Point mutations in a nanobody designed against a DUF35 domain-containing protein

The target was a DUF35 domain-containing protein from Pseudomonadota, and the sequence used may represent a single domain of it.

Target sequence: MSNDQAPKDYRESLIHLEYQYTAGSATTTFLNQVKEGRLVGQACPKCQAVYVPPRGSCPRDGIATTIEVPLTDKGCIESFTVVHIPIPGNPIVPPYVCAMVRLDKANISFLHLIQGVEIDNIRIGMRIQAVWKPKEEWTHSLENIKWFAPIDEPDIDVSTLRFQAS

Starting nanobody sequence: QVQLVESGGGLVQAGGSLRLSCAASGYTDGINIWGWFRQAPGKEREGVAAMIIDFGLTLYADSVKGRFTISRDKGKNTVYLQMDSLKPEDTATYYCAAIVRGRSGTLTLQWGQGTQVTVSS

Computed backbone of the complex, before any changes:
Amino acid sequence: MSNDQAPKDYRESLIHLEYQYTAGSATTTFLNQVKEGRLVGQACPKCQAVYVPPRGSCPRDGIATTIEVPLTDKGCIESFTVVHIPIPGNPIVPPYVCAMVRLDKANISFLHLIQGVEIDNIRIGMRIQAVWKPKEEWTHSLENIKWFAPIDEPDIDVSTLRFQAS
Amino acid sequence: QVQLVESGGGLVQAGGSLRLSCAASGYTDGINIWGWFRQAPGKEREGVAAMIIDFGLTLYADSVKGRFTISRDKGKNTVYLQMDSLKPEDTATYYCAAIVRGRSGTLTLQWGQGTQVTVSS
């Protein structure tokens, strides 16, 4: 897409459009892969931090995240909270758990739902895997993953994870 | 700590519009989900709209899709709810809420005090 069409606000518009386009392009690329059931992060070529979902740039180094990193849909619970109110547009009945999910090989975490385990049994470091909607329902959205659920693997010590988000 | 303050509620005739604002202060870099909930008298609180910040995703209750729009002004640390084509059924106290990751990594749910929206027929 060309960004070269504005009059007096030409340079501001082009800079703004290019910035939004770069961030939008990383998101679009990611969601295209999610549509196909794949999670693909982006790594910074300088610090090698792996970002998922990617935003097109590394916030630590201020440069583009140019290296695509295929990831599995397994990870761990880094932190969590119990929510007692319904999610807009989602039939899940409260109470439910929102967790910061750290996918294997990722250097940041993201928020998603936890199901398939009693709330009292949820633990920091618990091993989890994505539970996907049926393939025929997949769209360009992380809602293709219904929630993360525990798997039969030993808990990890989250304090040992390298390059923690701060 | 994050504090949320709603504004923009009021009385409006059916078919009208209102724009709610929710200004955040304190440690706002930790907000991961930011959204609007409402509670009508004698009813349970329900979700209206939410924005998942990291994914740039918006979610809406079926009852408001196509009429309400959530948006954010990053520079003002403010989230908005544009409510168009209002119906008497939209009458409720509207609450801003956020799921916030604190400096220690702990997740918390923060609420505003609420703002009243009344839609007359």

The site centered on target strand residues E78 to T81, C98 to M100 and F110 to H112. Around them lay the loop from I85 to G89, loop residues P53 and R55, and helical residues L142 and E143. All structures and binding outcomes described here were predicted by computer, and none was measured. Numbering is sequential along each chain and follows no antibody convention.

In the starting design, CDR1 and CDR3 lay against the target strands, CDR2 reached target P53, R55 and L142, and framework residues met target I85 and G89. Each mutant was made from the best design so far and compared with it.

R101Y, in CDR3, was computed to be favorable and was carried forward. The arginine had formed a salt bridge with target E78, hydrogen-bonded to target S109 and rested against target M100. The tyrosine kept the M100 contact and met E78 with a hydrogen bond instead. Elsewhere, binder N32, A50 and L57 gained contacts with target L111, P88 and E143, respectively. A positive charge thus seemed dispensable, perhaps because a ring bearing a hydroxyl suited both the methionine and the glutamate.

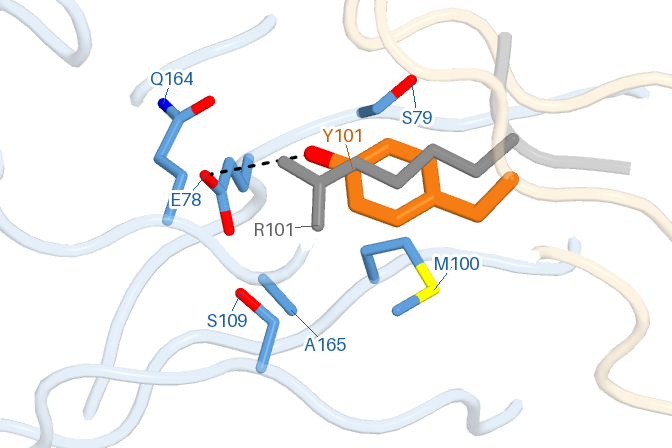
R101Y is shown with the old side chain in gray, the new one in orange, and target residues including E78, M100 and S109 in blue. Each close-up shows one of several predicted models, with close polar atoms joined by dashes; the text follows the consensus of the predictions, so the two can differ.

Y101V, at the same position, was computed to be unfavorable. Whereas the tyrosine had engaged target E78 and M100, the valine mutant could not be placed reliably on the target. A short side chain without a polar tip probably could not serve both residues, and Y101 was retained.

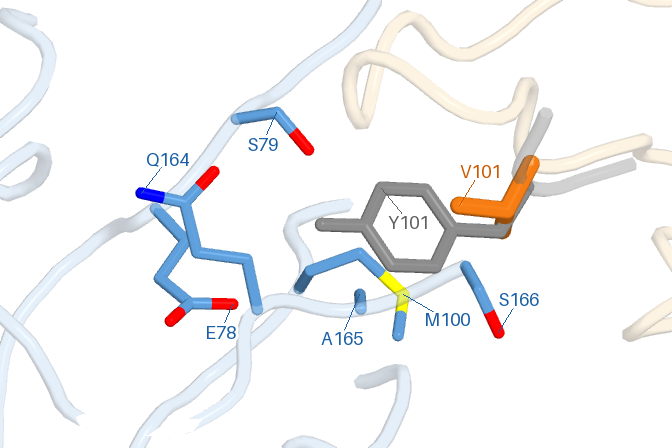
Y101V is shown with target E78, S79 and M100.

The CDR2 mutation F55L was also computed to be unfavorable. In the best design so far, the phenylalanine lay against target T27, F30, L31, P53 and L142, of which leucine reached only P53 and L142. Binder N32 also lost target L111, and binder A50 lost target P88. Leucine preserved the hydrophobic character but was apparently too small to cover this patch.

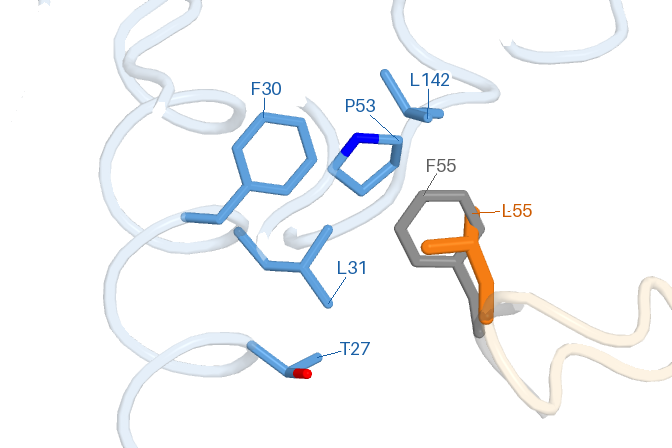
F55L is shown among target T27, F30, L31, P53 and L142.

For Y27R, in CDR1, the computed effect was unfavorable. The tyrosine had only grazed S166, the target's C-terminal residue. The arginine found no lasting partner, and the nanobody shifted on the target. The loss of so marginal a contact did not readily explain the result.

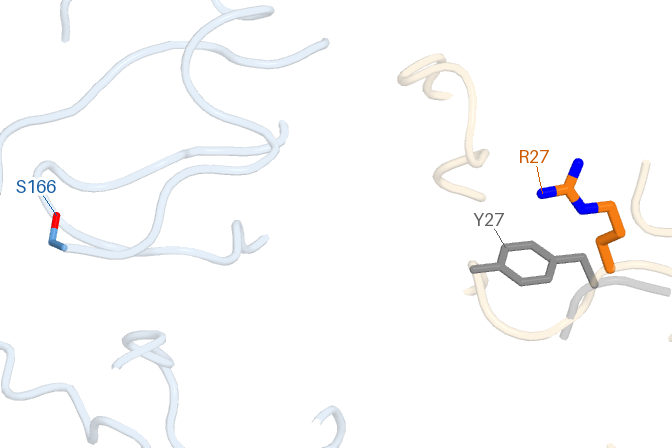
Y27R is shown with target S166.

Placing a small polar residue there, Y27S, was likewise computed to be unfavorable. Serine made no consistent contact with the target, while binder A50 parted from target P88 and binder F55 from target F30. Since both a long and a short replacement fared worse, the tyrosine may have helped indirectly, for instance by supporting the shape of CDR1.

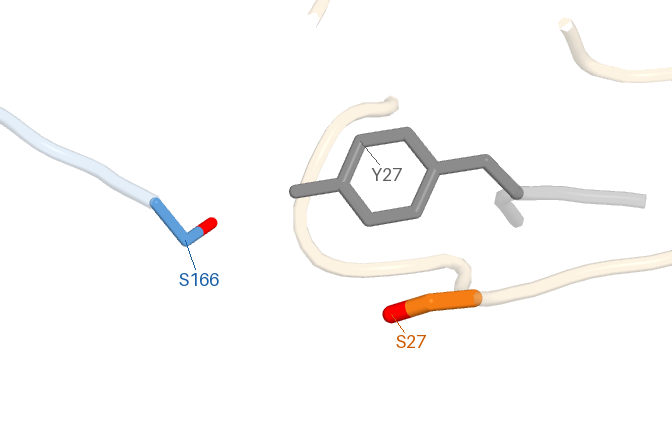
Y27S is shown with target S166.

N32L, also in CDR1, gave a mutant that was computed to be unfavorable. The asparagine had touched target L111, whereas the leucine lay against target M100. In CDR2, binder F55 lost target L142 and binder L57 lost target E143. The added hydrophobic surface seemed to trade one local contact for another while loosening a neighboring loop.

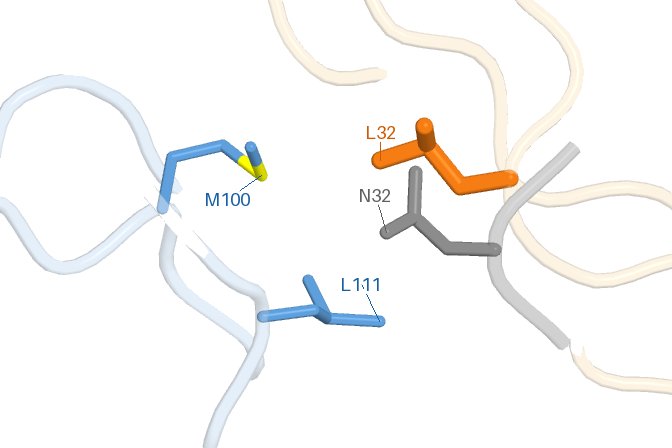
N32L is shown beside target M100 and L111.

The CDR3 mutation L107H was computed to be strongly unfavorable. The leucine had nestled among target F80, T81, A99, M100 and L111, and with histidine no dependable model of the complex emerged. This largely nonpolar stretch of the strands was probably a poor setting for a flat, polar imidazole ring.

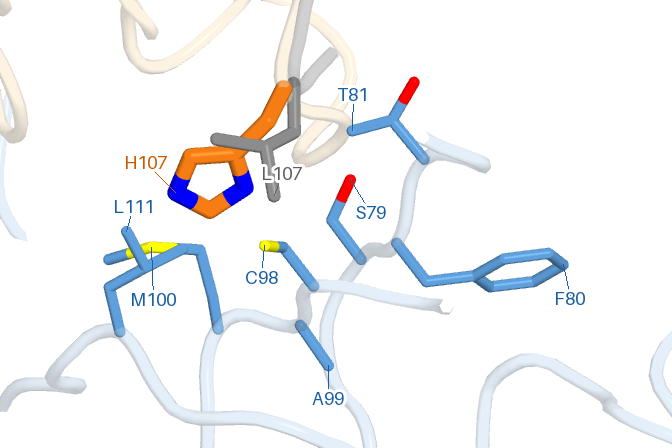
L107H is overlaid on the earlier design's pose, with target F80, T81, A99, M100 and L111.

F55W was computed to be strongly favorable, making F55W+R101Y the best design so far. The phenylalanine had contacted target T27, F30, L31, P53 and L142. The tryptophan kept L142, exchanged the others for target H112 and E143, and formed a hydrogen bond to the backbone of target L111. Unlike a phenyl ring, an indole carries an NH donor. The gain plausibly came from a broad aromatic surface held in place by a directional bond to the target strand.

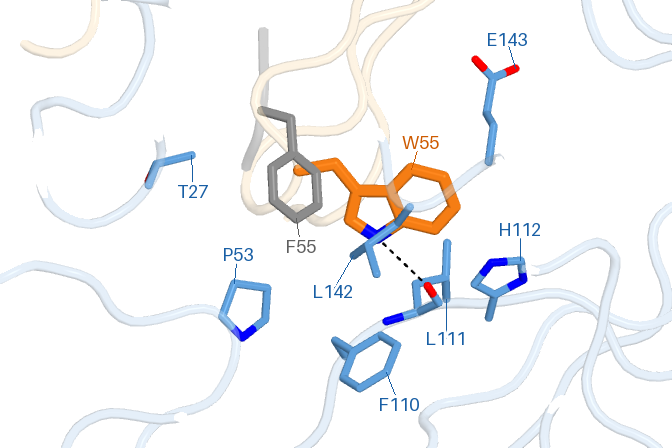
F55W is shown with target T27, P53, L111, H112, L142 and E143.

On this new background, L107Y was computed to be highly unfavorable. The leucine had occupied its patch on the strands and also made a backbone hydrogen bond to target S79. The tyrosine mutant had no trustworthy placement. Together with the histidine result, this suggested that the space suited an aliphatic side chain better than a rigid ring with a polar group.

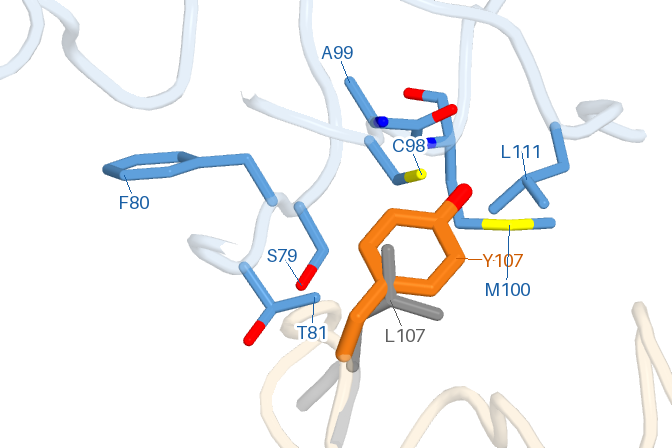
L107Y is overlaid on the earlier design's pose, with target S79, F80, T81, M100 and L111.

Introducing an acid into CDR3 with G105D was computed to be unfavorable. The backbone hydrogen bond from this position to target S79 survived, but binder Y101 no longer packed against target E78. The new carboxylate may have been unwelcome near that glutamate, or the loop may have needed the flexibility of glycine.

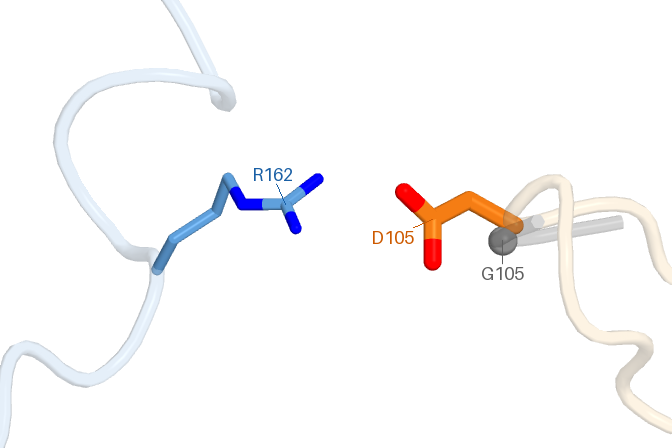
G105D is shown with target R162.

L57F, in CDR2, had a markedly unfavorable computed effect. The leucine had leaned on target E143, but the phenylalanine held no stable contact. Nearby, binder W55 left target H112 and picked up target P53 and F110, while binder A50 lost target P88. The bulkier ring may have displaced the tryptophan from its preferred position, and the new contacts evidently did not compensate.

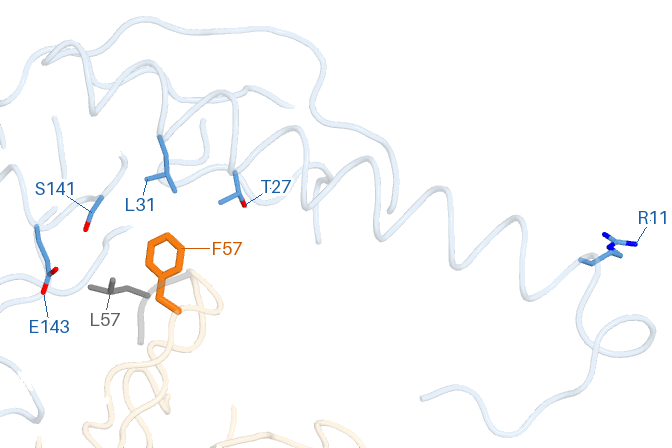
L57F is shown with target R11, T27, L31, S141 and E143.

L57M was computed to be unfavorable as well, though less so. Methionine preserved the contact with target E143, and binder W55 gained target P53 without giving up H112. However, binder A50 lost target P88, and binder Y101 lost its packing against target E78. A flexible chain was apparently easier to accommodate than a ring, but the branched leucine remained preferable.

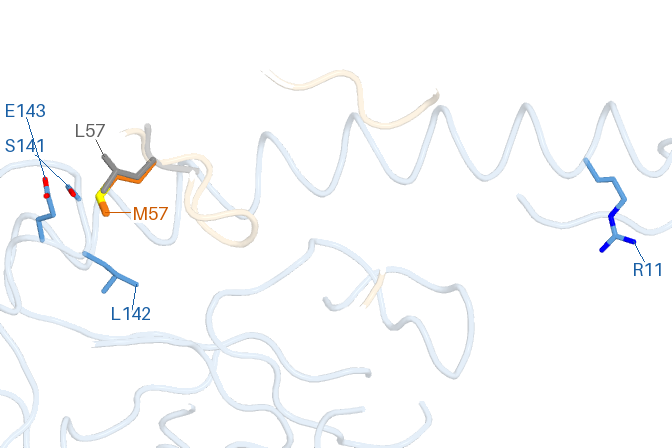
L57M is shown with target R11, S141, L142 and E143.

The W55S mutation was computed to be strongly unfavorable. It removed the indole that had bonded to the backbone of target L111 and lain against target H112, L142 and E143, and the position of the nanobody became uncertain. Serine can donate a hydrogen bond, but it presumably lacked the reach and surface to stand in for tryptophan.

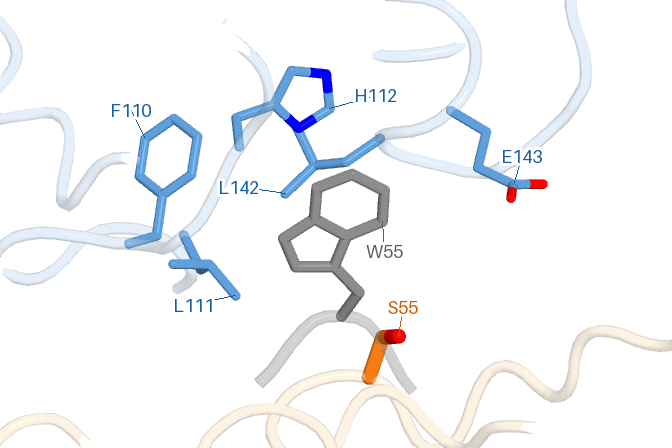
W55S is shown with target F110, L111, H112, L142 and E143.

In CDR3, Y101T was computed to be unfavorable. The tyrosine had hydrogen-bonded to target E78 and packed against target E78, S79 and M100, whereas threonine merely brushed M100. Binder L107 also lost its backbone hydrogen bond to target S79. As with valine, the short, branched side chain probably could not span the gap, even with a hydroxyl group.

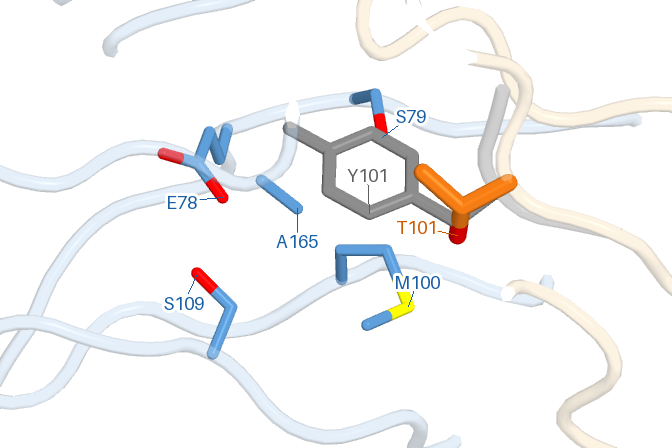
Y101T is shown with target E78, S79, M100 and S109.

N32M was computed to be roughly neutral and was not carried forward. In this background the asparagine touched both target M100 and L111. Methionine kept only M100, and binder Y101 lost its packing against target E78. That same loss had accompanied unfavorable mutations, so it was unlikely to explain them alone. Neither hydrophobic replacement at binder position 32 had improved on asparagine.

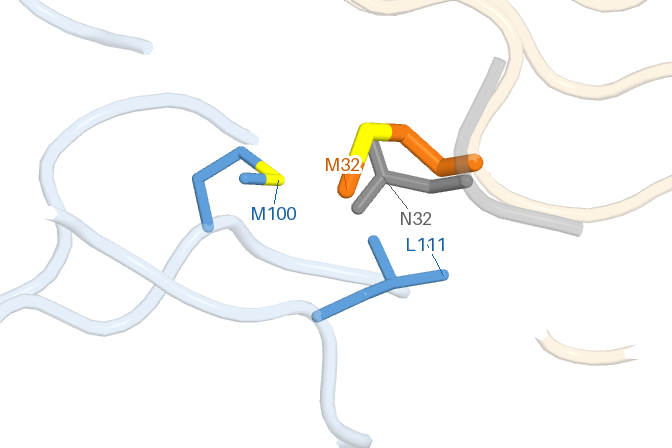
N32M is shown beside target M100 and L111.

For G105P, the computed outcome was strongly unfavorable. The glycine's backbone hydrogen bond to target S79 disappeared, and the proline made only glancing contact with target F80. Binder L107 lost both its own backbone bond to S79 and its contact with target L111, and binder Y101 stopped packing against target E78. Proline has no backbone NH and restricts the main chain, so it probably kept CDR3 from lying along the target strand.

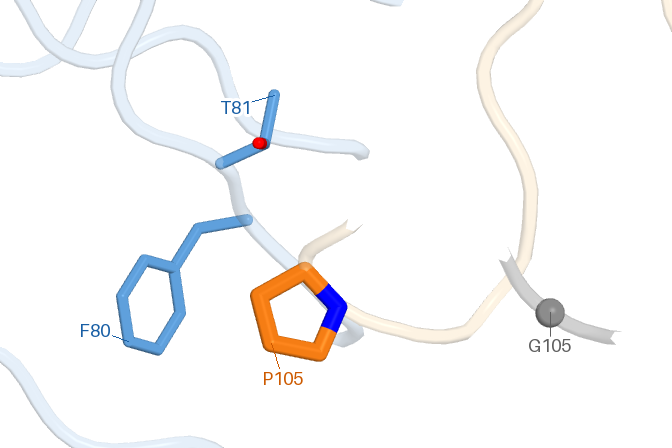
G105P is shown with target F80 and T81, with the earlier binder overlaid on the new pose.

W55I was computed to be highly unfavorable. The tryptophan had engaged the backbone of target L111 along with target H112, L142 and E143, but the isoleucine mutant yielded no reliable arrangement of the two proteins. In line with the leucine result, hydrophobicity alone appeared insufficient at this position.

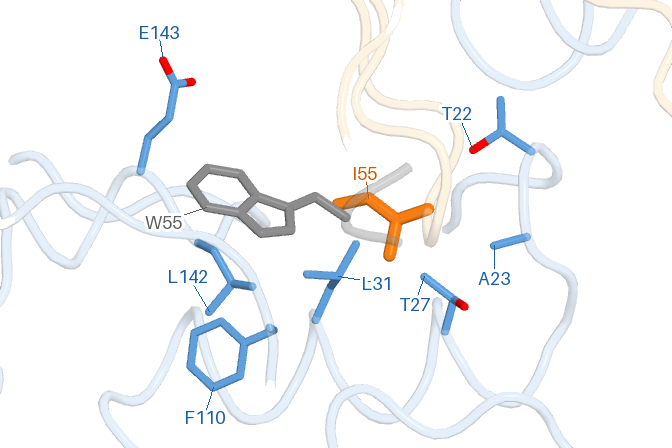
W55I is overlaid on the earlier design's pose, with target T27, L31, F110, L142 and E143.

The CDR1 mutation I33L was computed to be strongly favorable and was kept. Both isomers lay against target L111. Elsewhere, binder F37 gained a contact with target P88, and binder L107 lost its contact with target L111. These small changes did not account for the size of the effect. Moving the side-chain branch one carbon farther from the backbone may have let the nanobody settle more comfortably against the site.

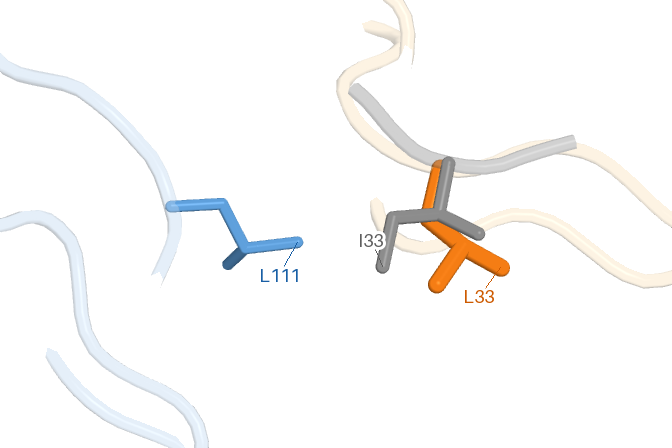
I33L is shown beside target L111.

The best design overall was I33L+F55W+R101Y. Its predicted binding was far more favorable than that of the starting nanobody, and its interface was modelled with confidence.

Final nanobody sequence: QVQLVESGGGLVQAGGSLRLSCAASGYTDGINLWGWFRQAPGKEREGVAAMIIDWGLTLYADSVKGRFTISRDKGKNTVYLQMDSLKPEDTATYYCAAIVYGRSGTLTLQWGQGTQVTVSS

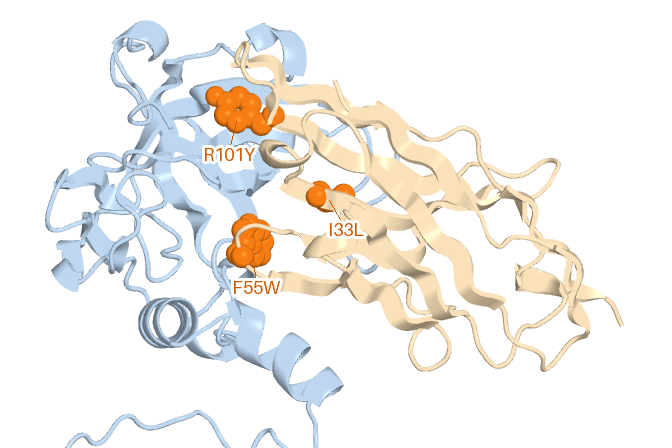
The whole final complex is shown with the target in pale blue, the binder in pale orange, and the side chains changed by I33L+F55W+R101Y as orange spheres.

Taken together, the predictions favored a binder that combined close packing with hydrogen bonds to the backbone of the target strands. Binder position 55 was best served by tryptophan, which bonded to the backbone of target L111 and covered target H112, L142 and E143. Position 101 favored tyrosine, which spanned target E78 and M100. Position 107 favored leucine, set against target S79 to T81, A99 and M100, with backbone bonds to S79 and T81, and glycine at 105 also bonded to that strand. Leucine was preferred at binder position 33, against target L111, and at 57, against target E143. The target loop from I85 to G89 was held by binder F37, L59, Y60, L109 and W111, whose preferences were not tested.

The predictions argued against small or aliphatic residues at binder position 55, short branched residues at 101, polar rings at 107, proline or aspartate at 105, and phenylalanine or methionine at 57. They offered no reason to make position 32 hydrophobic, and they favored keeping binder Y27 even though it scarcely reached the target.